# Changing an antibody Fv against an XRE family regulator

The target is an XRE family transcriptional regulator from Bacillales.

Target sequence, possibly a single domain: MRKIRNNLKSLLESKGWEQKKLSEVTGIREATISDMCRNINKMYSRQVLEKIADALEIDDINKIIEIENG

Starting Fv, numbered sequentially along the heavy (H:) and light (L:) chains, with target residues left unprefixed below: VH: EVQLVESGPALVKPTQTLTLTCSFSGFSLSEKGVAISWIRQPPGKALEWLALIRPGVPADYITYSSSLKTRLTISKDTSKSQVVLTMTNMDPVDTATYYCARTVHDPSSDSRILDLWGRGTLVTVSS VL: QPVLTQPPSASGTPGQRVTISCSGSSSNIGKQAVSWYQQVPGTAPKLLIYGNNKRPSGVPDRFSGSKSATSASLAISGLQSEDEADYYCAALDSSRADATVFGGGTKLTVL

All structures and binding effects here are computed predictions, not experimental findings.

## H:K32I

H:K32, in CDR-H1, forms a salt bridge with D59 in a target loop. Introduced into the binder, isoleucine lowers the predicted affinity. The candidate has no reliable pose, but a hydrocarbon side chain cannot pair with a carboxylate, which probably explains the loss.

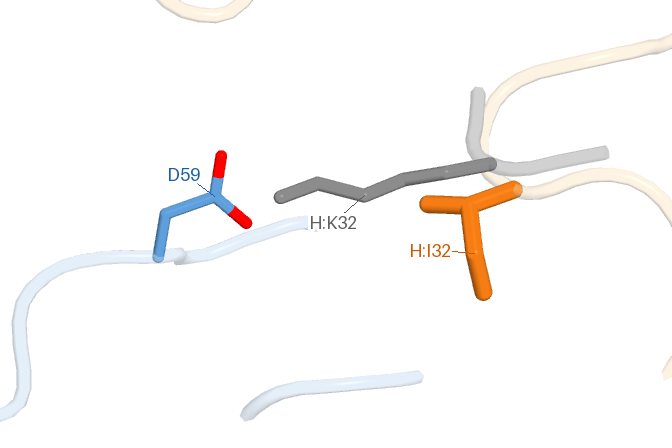
H:K32I near D59, with the old side chain in gray, the new one in orange and target residues in blue. Only one of the repeated predictions is pictured each time, with dashes for its possible hydrogen bonds; some don't hold up in repeat predictions, and the text doesn't count them.

## H:H105N and L:S94Q

H:H105 in CDR-H3 rests against E57, and L:S94 in CDR-L3 against K15. Carrying both changes, the modelled complex appears less stable than the starting design. Its geometry is uncertain, and either change could be responsible.

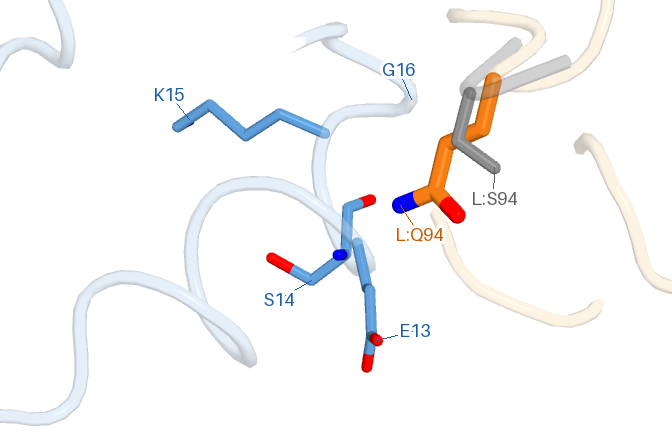
L:S94Q laid onto the earlier design's pose, beside E13, S14, K15 and G16.

## H:L114F and L:R96E

Neither H:L114 in CDR-H3 nor L:R96 in CDR-L3 keeps a consistent contact with the target. Judged against the starting design, the pair confers diminished predicted binding. No dependable pose emerges, and the contacts offer no explanation.

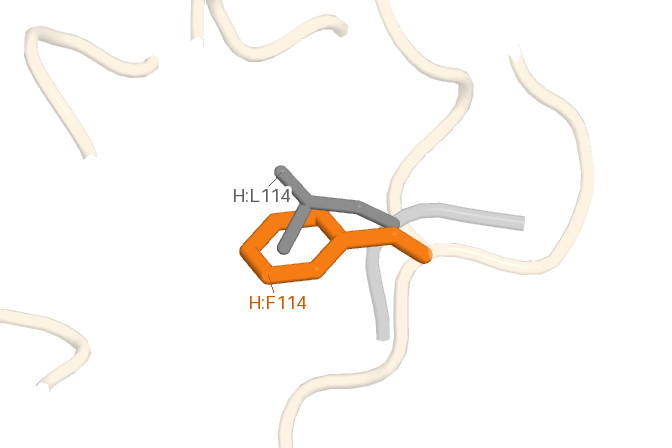
H:L114F, with no target residue close enough to draw.

## H:A35G and L:D98G

H:A35 in CDR-H1 has no lasting target contact, while L:D98 in CDR-L3 lies against K15. With glycine at both positions, predicted affinity is compromised. The model cannot place this candidate with confidence. Losing an acid beside a lysine might matter, as might looser loops.

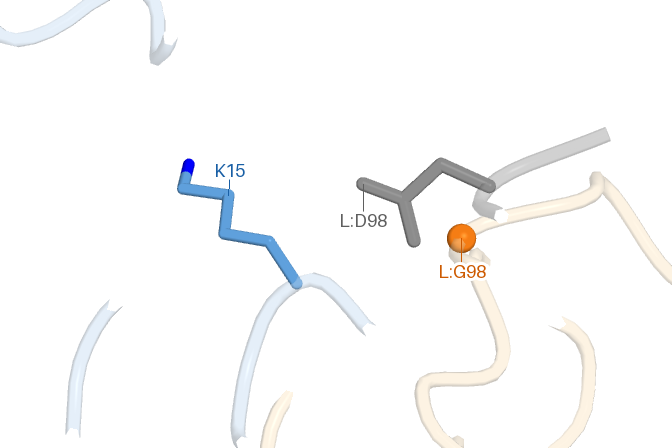
L:D98G next to K15.

## H:R112K

H:R112, in CDR-H3, makes a salt bridge with E57. With lysine here, the modelled complex appears more stable than the starting design, and this becomes the best design so far.

The salt bridge survives, so the contacts alone don't explain the gain. Lysine's compact charged tip may fit more easily beside E57, which H:R54 and H:H105 also touch.

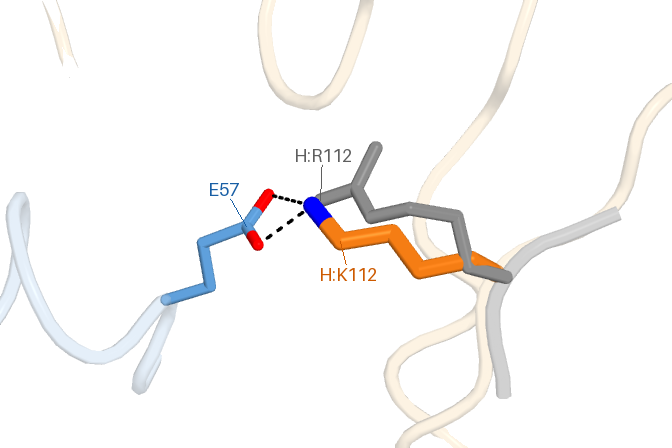
H:R112K beside E57.

## H:K112Q

The next change replaces that same lysine, the partner of E57. Judged against the best design so far, glutamine confers greatly diminished predicted binding, so lysine stays. There is no trustworthy pose, but glutamine is polar and fairly long while lacking a charge. The positive charge is therefore the likely requirement.

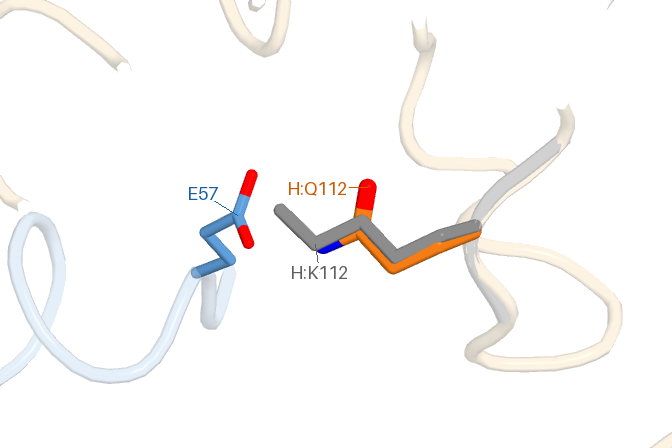
H:K112Q laid onto the earlier design's pose, near E57.

## H:G56L and H:A59K

In CDR-H2, H:G56 makes no regular target contact and H:A59 only grazes V25. Together, the changes improve predicted affinity, and both are carried forward.

H:L56 now nestles against V25, D54 and A55, while H:K59 lies along E24 and forms a salt bridge with it. Nearby, H:Y61 gains contact with W17 but gives up its packing against D54 and A55 and its hydrogen bond to D54. Leucine plausibly covers a partly nonpolar helical surface while lysine adds a charge pair, though their contributions can't be separated.

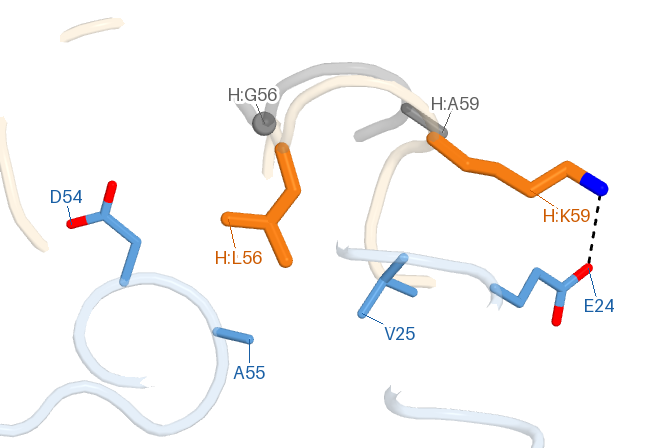
H:G56L and H:A59K with E24, V25, D54 and A55.

## H:R54H and L:S94L

H:R54 in CDR-H2 hydrogen-bonds to the backbone of D54 and A55, and both packs and forms a salt bridge with E57. L:S94 now just brushes S14, K15 and G16. Carrying both changes, the modelled complex appears far less stable than the best design so far.

No reliable pose results. Histidine is shorter than arginine and mostly neutral, so it is unlikely to sustain that network, but the bulkier leucine could share the blame.

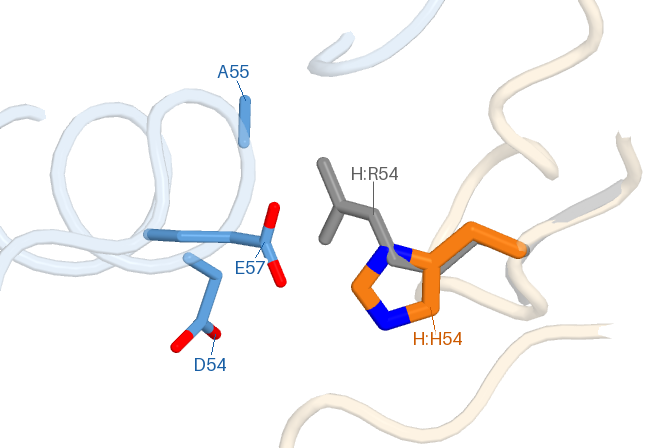
H:R54H laid onto the earlier design's pose, near D54, A55 and E57.

## H:P58L

H:P58 in CDR-H2 sits against T26 and G27. Compared with the best design so far, leucine confers weaker predicted binding. It only skims the stretch from E24 to G27, and neighboring H:K59 loses both its packing and its salt bridge with E24. Proline's rigid ring probably holds the loop in a shape that serves both residues.

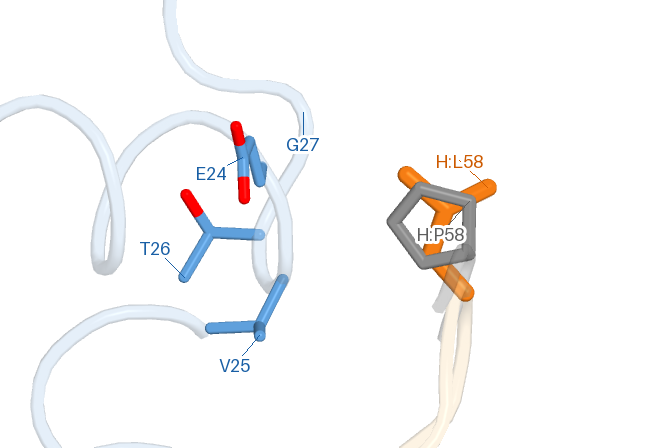
H:P58L alongside E24, V25, T26 and G27.

## H:Y61S and L:R96Q

H:Y61 in CDR-H2 leans on W17 and K21, while L:R96 still has no consistent target contact. Introduced together, the changes give a much higher predicted affinity, and both join the best design so far.

H:S61 touches W17, K21 and V25 only lightly, and L:Q96 makes no steady contact. The gains appear elsewhere: framework residue H:T63 hydrogen-bonds to K21, and L:D98 forms a backbone-to-backbone hydrogen bond with K15. Removing the ring may let the surfaces settle closer, although removing the arginine could also help.

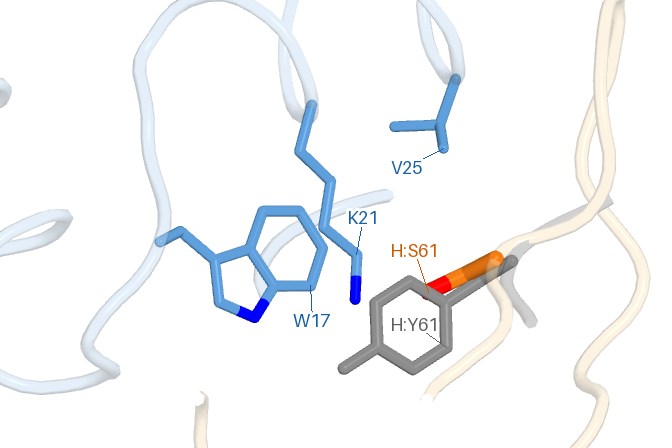
H:Y61S with W17, K21 and V25.

## H:P107A

H:P107 in CDR-H3 makes only glancing contact with D59. With alanine, the modelled complex appears about as stable as the best design so far, and the change is not kept. Alanine grazes D59 too, suggesting that this proline's ring adds little.

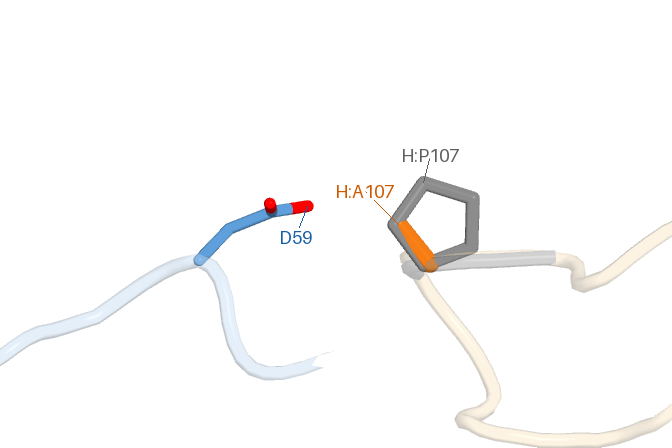
H:P107A near D59.

## H:S61Y and H:K112R

These changes restore two starting residues. H:S61 lightly touches W17, K21 and V25, and H:K112 pairs with E57. Judged against the best design so far, the double reversal sharply reduces predicted binding.

Tyrosine again packs against W17 and K21, but the H:T63 hydrogen bond to K21 disappears, and H:R112 hardly reaches E57. Both may contribute, and since L:Q96 is still present, it evidently cannot sustain the gains alone.

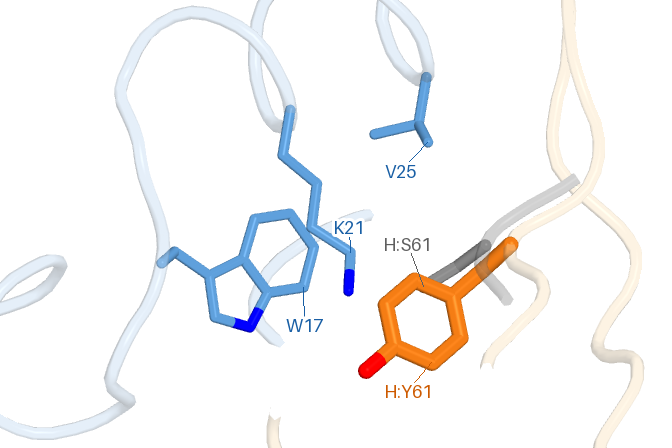
H:S61Y with W17, K21 and V25.

## H:H105R and H:K112R

H:H105 rests against E57, the salt-bridge partner of H:K112. With arginine at both positions, predicted affinity falls below that of the best design so far.

H:R105 packs against E57, hydrogen-bonds to its backbone and forms a salt bridge with D59, while H:R112 keeps the E57 bridge. However, H:K32 loses its own bridge to D59. The new charge pair may merely displace an old one, and the candidate also gives up the lysine favored earlier at H:112.

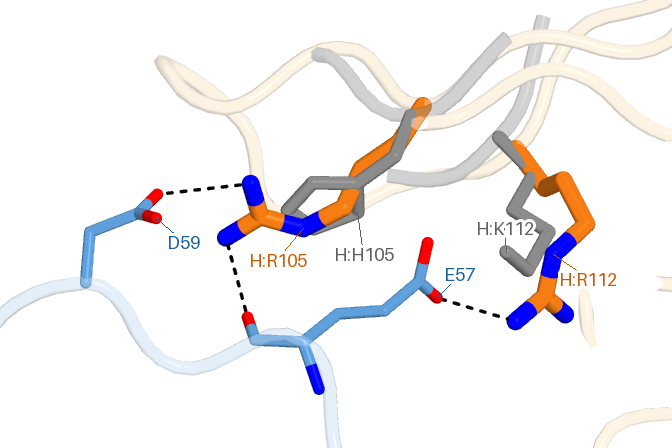
H:H105R and H:K112R beside E57 and D59.

## L:S94A

L:S94 sits at the edge of the interface, brushing S14, K15 and G16. Carrying alanine, the modelled complex appears more stable than the best design so far, and the change is kept.

L:A94 makes the same light contacts and also grazes E13, which hardly explains the gain. Perhaps a small side chain fits best here, and serine's hydroxyl sheds water without finding a partner.

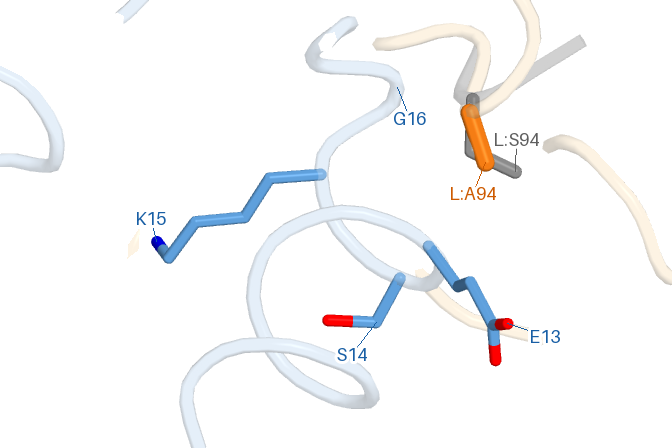
L:S94A beside E13, S14, K15 and G16.

## H:S61Y and L:Q96L

H:S61 now hydrogen-bonds to K21, and L:Q96 lightly touches K15 and G16. Set against the best design so far, the pair confers much weaker predicted binding.

Tyrosine packs against W17, but both H:61 and H:T63 lose their hydrogen bonds to K21, and L:L96 has no stable contact. Both candidates that restore tyrosine lose the H:T63 bond and fare far worse. That points to the ring, though it is never changed alone.

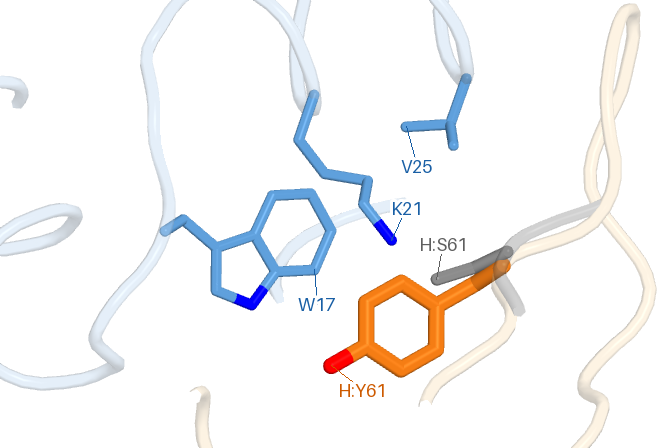
H:S61Y with W17, K21 and V25.

## The best design

The best design carries H:G56L, H:A59K, H:Y61S, H:R112K, L:S94A and L:R96Q. It has a confidently modelled interface and is predicted to bind far better than the starting Fv.

Its sequence: VH: EVQLVESGPALVKPTQTLTLTCSFSGFSLSEKGVAISWIRQPPGKALEWLALIRPLVPKDSITYSSSLKTRLTISKDTSKSQVVLTMTNMDPVDTATYYCARTVHDPSSDSKILDLWGRGTLVTVSS VL: QPVLTQPPSASGTPGQRVTISCSGSSSNIGKQAVSWYQQVPGTAPKLLIYGNNKRPSGVPDRFSGSKSATSASLAISGLQSEDEADYYCAALDASQADATVFGGGTKLTVL

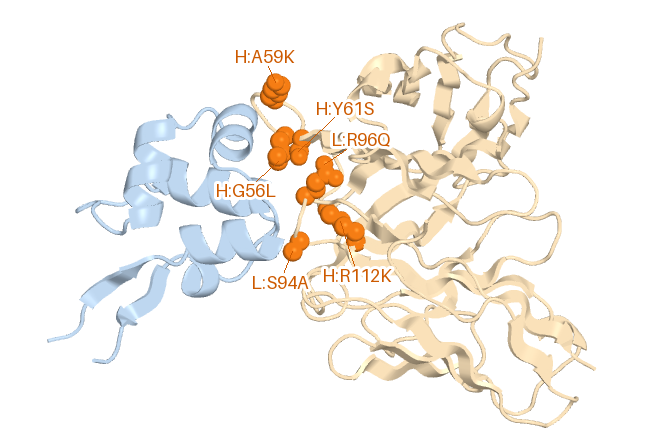
The final complex, with the target in pale blue, the binder in pale orange and side chains that differ from the start as orange spheres.

## What this target wants from a binder

The predictions favor well-placed positive charges facing the target's acidic residues: H:K32 at D59, H:K59 at E24, and H:R54 and H:K112 at E57, where H:H105 also packs. At H:112, lysine beats arginine, and neutral glutamine does far worse. In the opposite charge pairing, H:D110 meets K15.

Along the helices, the models favor leucine at H:56 against V25, D54 and A55, and proline at H:58 against T26 and G27. A small polar residue at H:61 appears to leave K21 free to hydrogen-bond with H:S61, H:T63 and the H:I62 backbone. In CDR-L3, alanine is preferred at L:94, while L:A97 packs against W17 and K21 and pairs its backbone with that of G16.

The predictions argue against removing the charges at H:32 and H:112 or swapping H:P58 for leucine. Less certainly, because those changes come in pairs, they discourage shortening H:R54, putting a bulky ring at H:61 and adding an arginine that competes for D59.